Side-chain changes in a minibinder against a four helix bundle protein

The target is a four helix bundle protein, or one domain of it: MVNKQSDWEDVYDRRVSNMVRECMVILEGLVPDDKQRSPLRQLMRRTIYNATDGLKSDLVNMGLQRKQEDFKFPT

The starting binder, our first baseline, has 89 residues: MLEDLEELVKLLEEEIEEEEKKSGGKSSEKVEILKALLEIVKAMLKVLILIAKITGGDPDEFKRIVRILRQFTDFVIEIFEKKAKKRRR

Here is the predicted structure of the unmutated complex.
Amino acid sequence: MVNKQSDWEDVYDRRVSNMVRECMVILEGLVPDDKQRSPLRQLMRRTIYNATDGLKSDLVNMGLQRKQEDFKFPT
Amino acid sequence: MLEDLEELVKLLEEEIEEEEKKSGGKSSEKVEILKALLEIVKAMLKVLILIAKITGGDPDEFKRIVRILRQFTDFVIEIFEKKAKKRRR
């Protein structure tokens, strides 16, 4: 049984979702006015998801890397 | 509270410099991961500064966000280290 992608990727996705949810809860408490809150909400969601998607891709590619540019990292 | 996040930025910058020294100024997989983490932390710092301006303060609630970011940073480094360790075998 080889399900390595699933193990850490699911945890990663859950941690990102939890982080976004916690930030949204805090934002609602700090900025009760919806006109101010809504664009901040969108900005925080976009910032977190964009960056963590890129980082996740980097981690996935590290596990599949079989390049010989410098011969010090056989993957 | 924002000072704690600035300390995380500084810690990541110092770790990047150390890793670049180890690799003779060349980029490594660890440096790439650390730089991506740094970009996340910096982006969040900018957003929290904007919220602080709107709310007129430095809310204690920011401590929770800082803790979440530190925990995420530690998690990502743990993933990287497990993958690097696995390749050595």

All structures and outcomes here are computed predictions, untested in the laboratory.

What happens when the binder takes L37F in helix 2 and F80L in helix 3?

Result: Computed binding goes down sharply. In the baseline, binder Leu37 rests against target Leu55, and binder Phe80 against target Met62. The mutant cannot be placed reliably on the target, so its contacts offer no explanation.

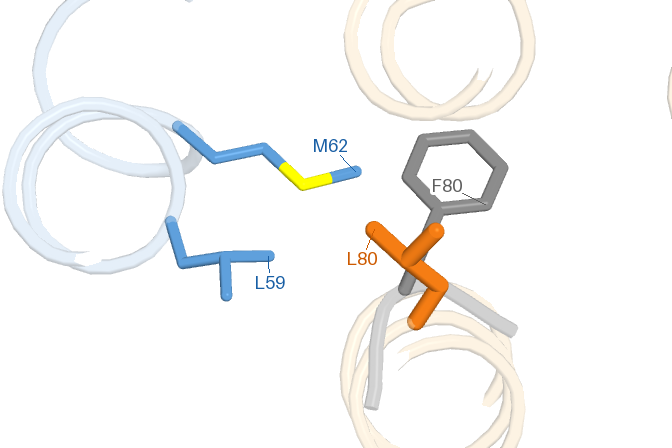
F80L beside target Leu59 and Met62, with the old side chain gray, the new one orange and target residues blue. The close-ups each come from a single predicted structure, whose polar contacts are dashed; the text follows the consensus of the predictions, so the two can differ.

How does the binder fare with E61Q and L69Y, both in helix 3?

Result: The pair is predicted to be harmful. Binder Gln61 keeps the glutamate's contacts with target Ile26 and Leu30, and Tyr69 presses on target Met19, which the leucine only grazes. Binder Pro59 loses target Leu30, perhaps because the bulky ring shifts the fit.

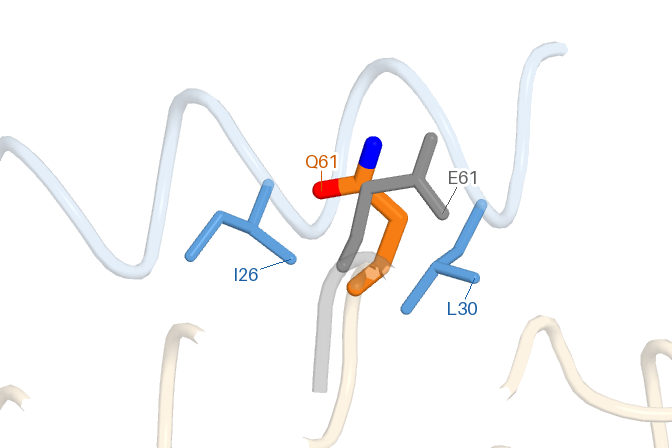
E61Q beside target Ile26 and Leu30.

What do R64F and R87M do in helix 3?

Result: Predicted affinity decreases. Binder Met87 meets target Met62 and Gly63, where the arginine only brushes Met62. However, Phe64 makes less contact with target Ile26 than Arg64 does, while binder Glu61 and Pro59 lose target Ile26 and Leu30, respectively. These losses may outweigh the new packing.

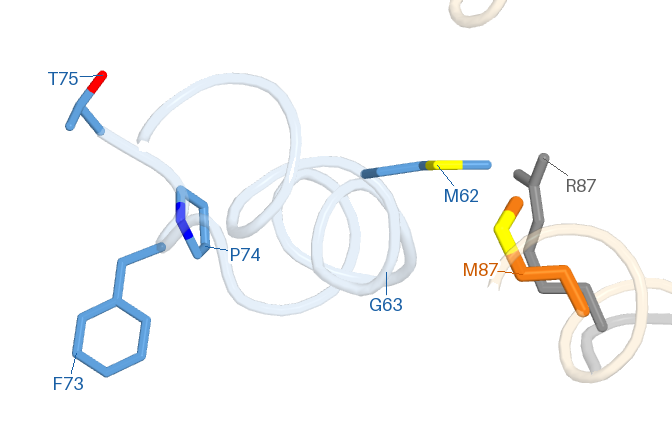
R87M with target residues including Met62 and Gly63.

What follows from E29K and L37M in helix 2?

Result: This is a predicted loss. Binder residue 29 only skims the target in either form, and Met37 keeps the leucine's contact with target Leu55. The cost may arise elsewhere: binder Phe72 leaves target Leu55, and binder Lys83 loses its hydrogen bond to the backbone of target Leu59.

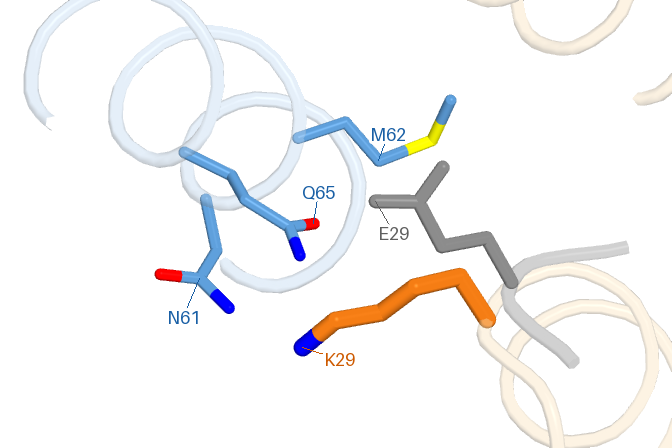
E29K near target Asn61, Met62 and Gln65.

How do I33V in helix 2 and R64G in helix 3 affect the binder?

Result: They are predicted to diminish binding greatly. Binder Ile33 lies against target Leu55, Asp58 and Leu59, whereas the shorter valine meets Met62 instead. Gly64 hardly reaches target Ile26, and binder Pro59, Glu61 and Phe72 also lose contacts. Glycine tends to destabilize helices, so either change could contribute.

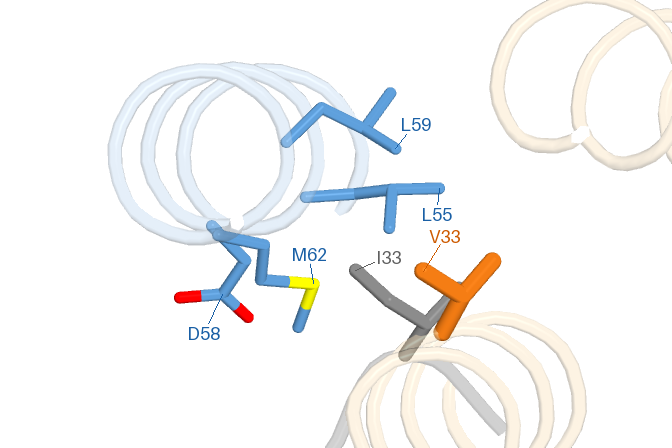
I33V among target Leu55, Asp58, Leu59 and Met62.

What comes of F75D in helix 3 and R89Q at the binder's tail?

Result: Computed binding goes up, and this mutant becomes the baseline. Binder Phe75 touches target Val11, Tyr12 and Arg15; Asp75 keeps only Arg15 but forms a salt bridge with it. Binder Val76 and Ile79 pick up target Tyr12, although some contacts with target Leu30 and Cys23 disappear. Binder residue 89 has no lasting contact in either form, making the charge pair the likelier cause, though it is not tested alone.

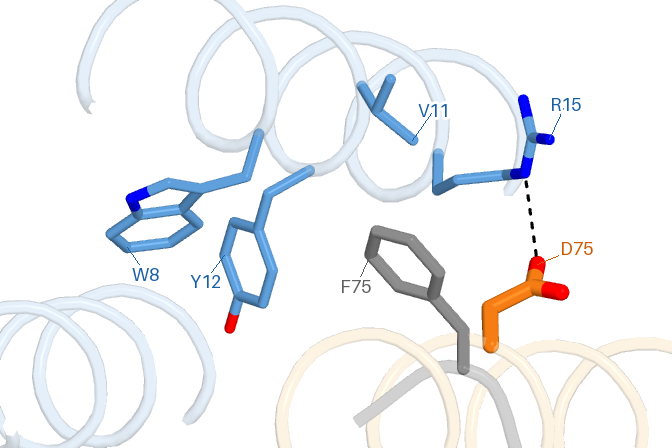
F75D beside target Trp8, Val11, Tyr12 and Arg15.

What is the effect of I40L in helix 2 with R87F in helix 3?

Result: Predicted affinity increases, and both changes join the baseline. Binder Leu40 keeps the isoleucine's contact with target Ala51 and adds Ile48, while binder Met44 gains target Thr47. Binder Arg87 hydrogen-bonds to the backbone of target Met62 but sits near the like charge of target Arg66; Phe87 lies against both and against Gly63. Fuller packing and relief of repulsion may each help.

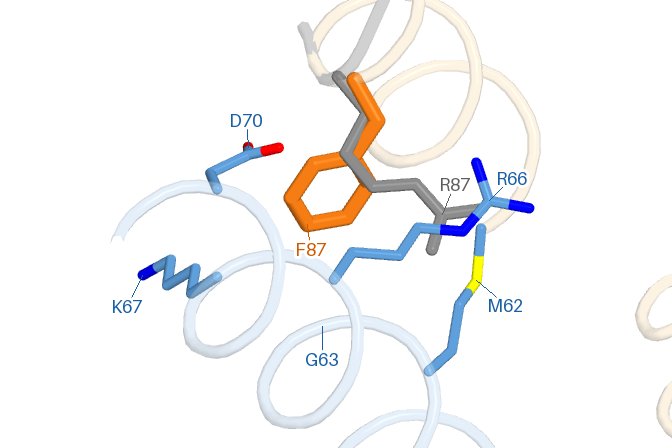
R87F with target residues including Met62, Gly63 and Arg66.

Where do F62S and F87H, both in helix 3, take the design?

Result: Computed binding goes down. Binder Ser62 scarcely reaches target Leu30, which the phenylalanine covers, and His87 keeps no stable hold on target Met62, Gly63 or Arg66. Binder Glu61 also loses target Ile26. The more polar replacements probably give up useful nonpolar contact.

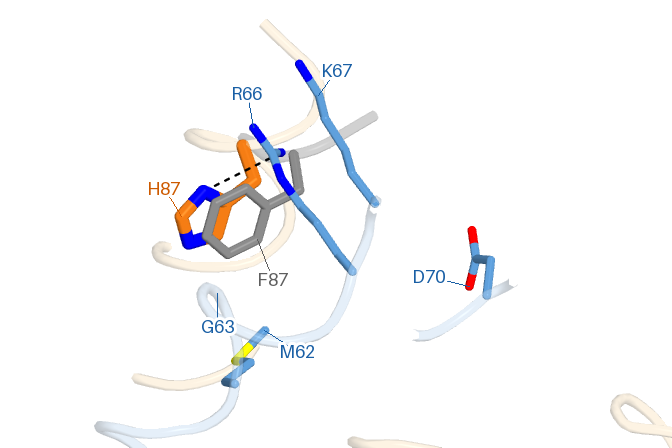
F87H with target residues including Met62, Gly63 and Arg66.

What happens with I79V and K83I, a turn apart in helix 3?

Result: The predicted loss is large. In the baseline, binder Ile79 nestles among target Trp8, Tyr12 and Leu59, and binder Lys83 lies along target Trp8 and Met62. Shorter side chains may fail to span this patch, but the mutant yields no dependable arrangement to check.

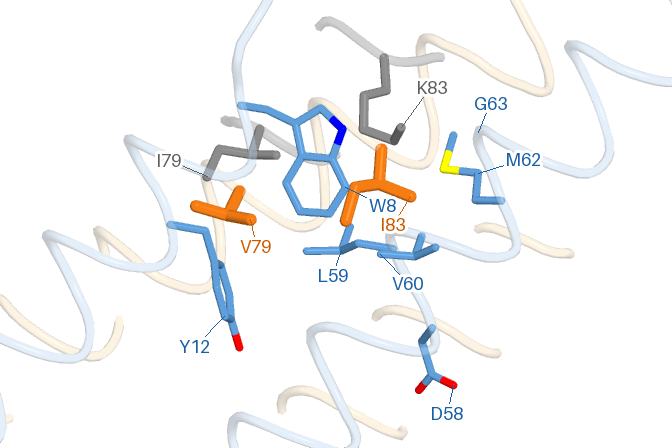
I79V and K83I, laid onto the baseline's pose, near target residues including Trp8, Tyr12, Leu59 and Met62.

What do the charge reversals E61K and K86E do in helix 3?

Result: They are predicted to boost binding and are carried into the baseline. Binder Lys61 retains the glutamate's contacts with target Ile26 and Leu30 and adds Gly29. Binder residue 86 stays clear of the target in both forms. Lysine's longer hydrocarbon stem may suit this uncharged patch, though the two changes are not separated.

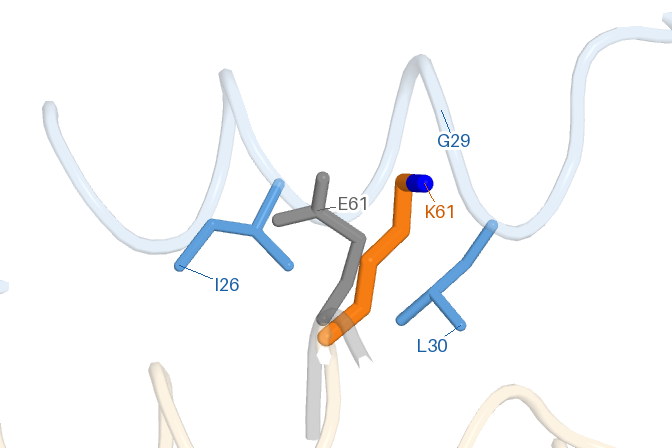
E61K beside target Ile26, Gly29 and Leu30.

How does a mutant with I33A in helix 2 and I68M in helix 3 compare?

Result: Predicted affinity decreases steeply. Alanine removes much of the side chain that meets target Leu55, Asp58 and Leu59, while flexible methionine replaces a branched residue against target Met19, Glu22 and Cys23. Either could spoil the fit; the mutant's placement is too uncertain to tell.

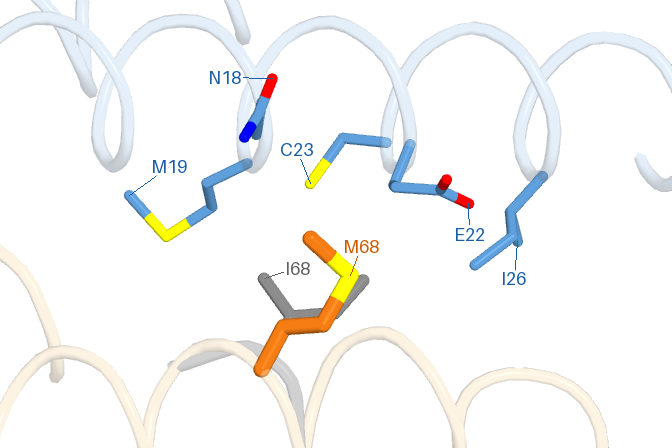
I68M with target residues including Met19, Glu22 and Cys23.

What about L50F in helix 2 with I65Y in helix 3?

Result: This pair is predicted to be very harmful. Binder Leu50 contacts target Leu40 in the baseline, and binder Ile65 contacts target Ile26. Aromatic rings may crowd these sites, although no trustworthy complex emerges to show it.

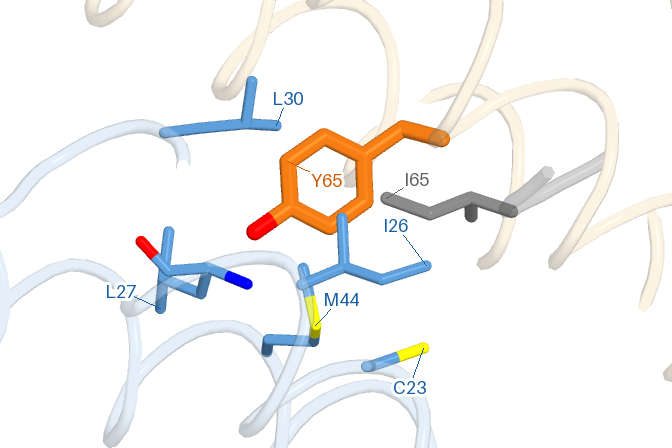
I65Y with target residues including Cys23, Ile26 and Leu27.

How does the binder respond to E32I and A43G in helix 2?

Result: Computed binding is about unchanged, and the baseline stays. Binder Ile32 replaces a like-charge encounter with target Asp58 by a packing contact, and Gly43, like the alanine, only grazes target Thr47. Binder Phe87 gains contact with target Met62, while binder Ile51 loses target Leu30. The effects may be small or may cancel.

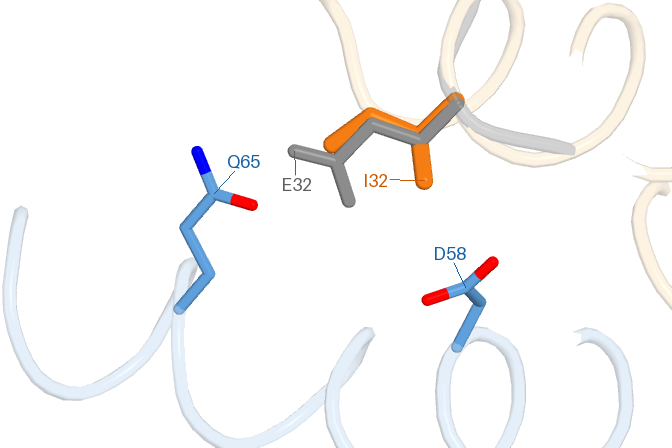
E32I near target Asp58 and Gln65.

What follows from I33L in helix 2 and R64Y in helix 3?

Result: The changes are predicted to diminish binding. Binder Leu33 keeps target Leu55 and Leu59 but drops Asp58, while Tyr64 still meets target Ile26. New contacts appear elsewhere, including a hydrogen bond from binder Glu29 to the backbone of target Gly63, but binder Lys61, Val76 and Phe87 lose target Ile26, Leu55 and Arg66, respectively. This mixed picture gives no clear cause.

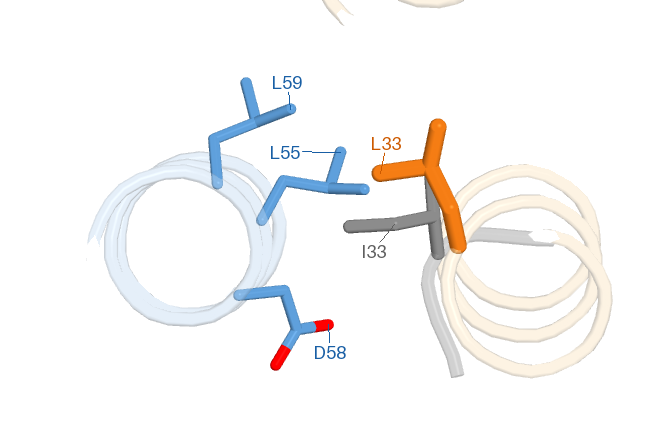
I33L among target Leu55, Asp58 and Leu59.

What do A43T in helix 2 and D58Y in the following binder loop do?

Result: Predicted affinity decreases. Binder Thr43 meets target Thr47 more fully than alanine does, while Tyr58 loses the aspartate's faint touch on target Leu30. Among other shifts, binder Arg64 gains a salt bridge with target Glu22, and binder Glu29 loses one with target Arg66. These trades do not readily explain the outcome.

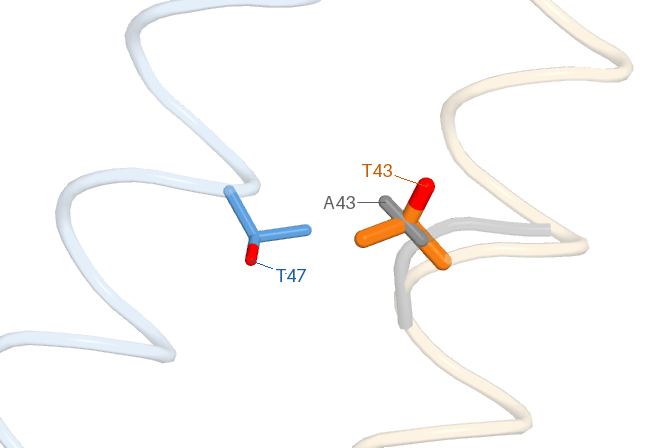
A43T beside target Thr47.

What comes of I54T in helix 2 and V76F in helix 3?

Result: Computed binding goes far down. Binder Thr54 still touches target Leu40, and Phe76 adds target Leu59 to the valine's Tyr12 and Leu55. Yet binder Ile33 trades target Leu55 for Met62, and binder Leu40 and Ile79 lose target Ile48 and Tyr12, respectively. The ring may wedge its neighbors away, and polar threonine may suit a leucine partner poorly.

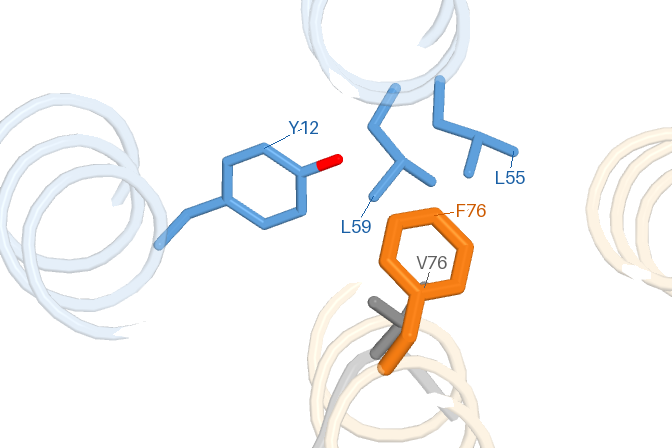
V76F among target Tyr12, Leu55 and Leu59.

How does the binder fare with F62L and F72V in helix 3?

Result: There is a large predicted loss. In the baseline, binder Phe62 covers target Leu30, and binder Phe72 spans target Tyr12, Arg15, Val16, Met19, Thr52 and Leu55. Valine probably cannot fill that pocket, but the mutant has no reliable placement, and F62L may share the blame.

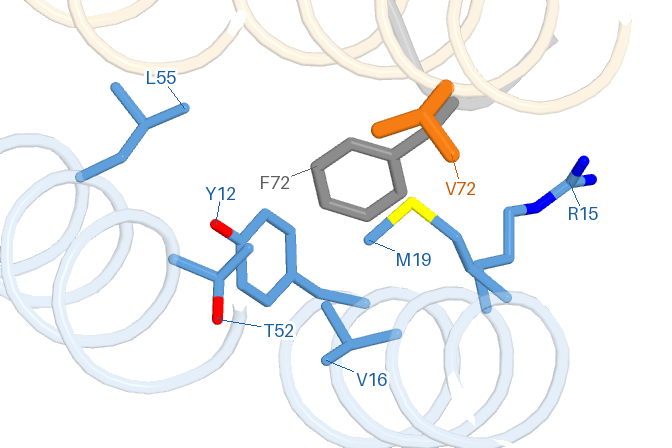
F72V among target Tyr12, Arg15, Val16, Met19, Thr52 and Leu55.

The best design carries F75D, R89Q, I40L, R87F, E61K and K86E, a large predicted gain over the start, with a confidently modelled interface.

Its sequence is: MLEDLEELVKLLEEEIEEEEKKSGGKSSEKVEILKALLELVKAMLKVLILIAKITGGDPDKFKRIVRILRQFTDDVIEIFEKKAKEFRQ

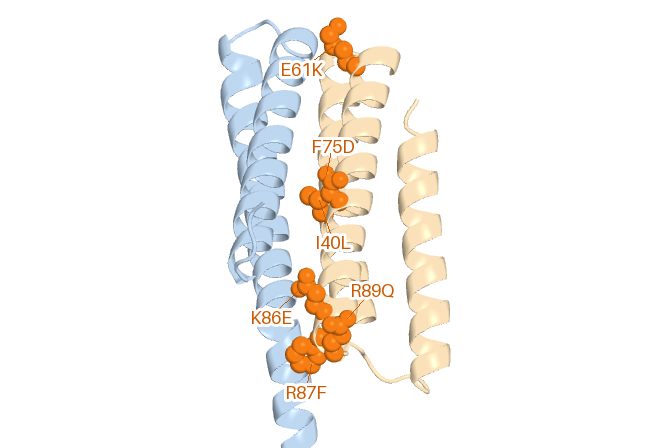
The final complex, with the target pale blue, the binder pale orange and side chains that differ from the start as orange spheres.

For this target, the predictions favor a closely fitted, mostly nonpolar face on binder helices 2 and 3. Because changes come in pairs, single-position preferences are inferences. On helix 2, Ile33, Ala36 and Leu37 gather around target Leu55, and binder Leu40, Met44, Val47, Leu50, Ile51 and Ile54 extend the strip. On helix 3, the favored pattern is phenylalanine at 62, 72 and 80, with branched aliphatic residues at 65, 68, 76 and 79.

At the edges, the predictions favor binder Asp75 opposite target Arg15, uncharged Phe87 beside target Arg66, and the long stems of binder Lys61, Arg64 and Lys83. They argue against shrinking binder residues 33, 62, 72 or 79, and against aromatic rings at 37, 50, 65 or 76, even where a larger side chain adds a contact of its own.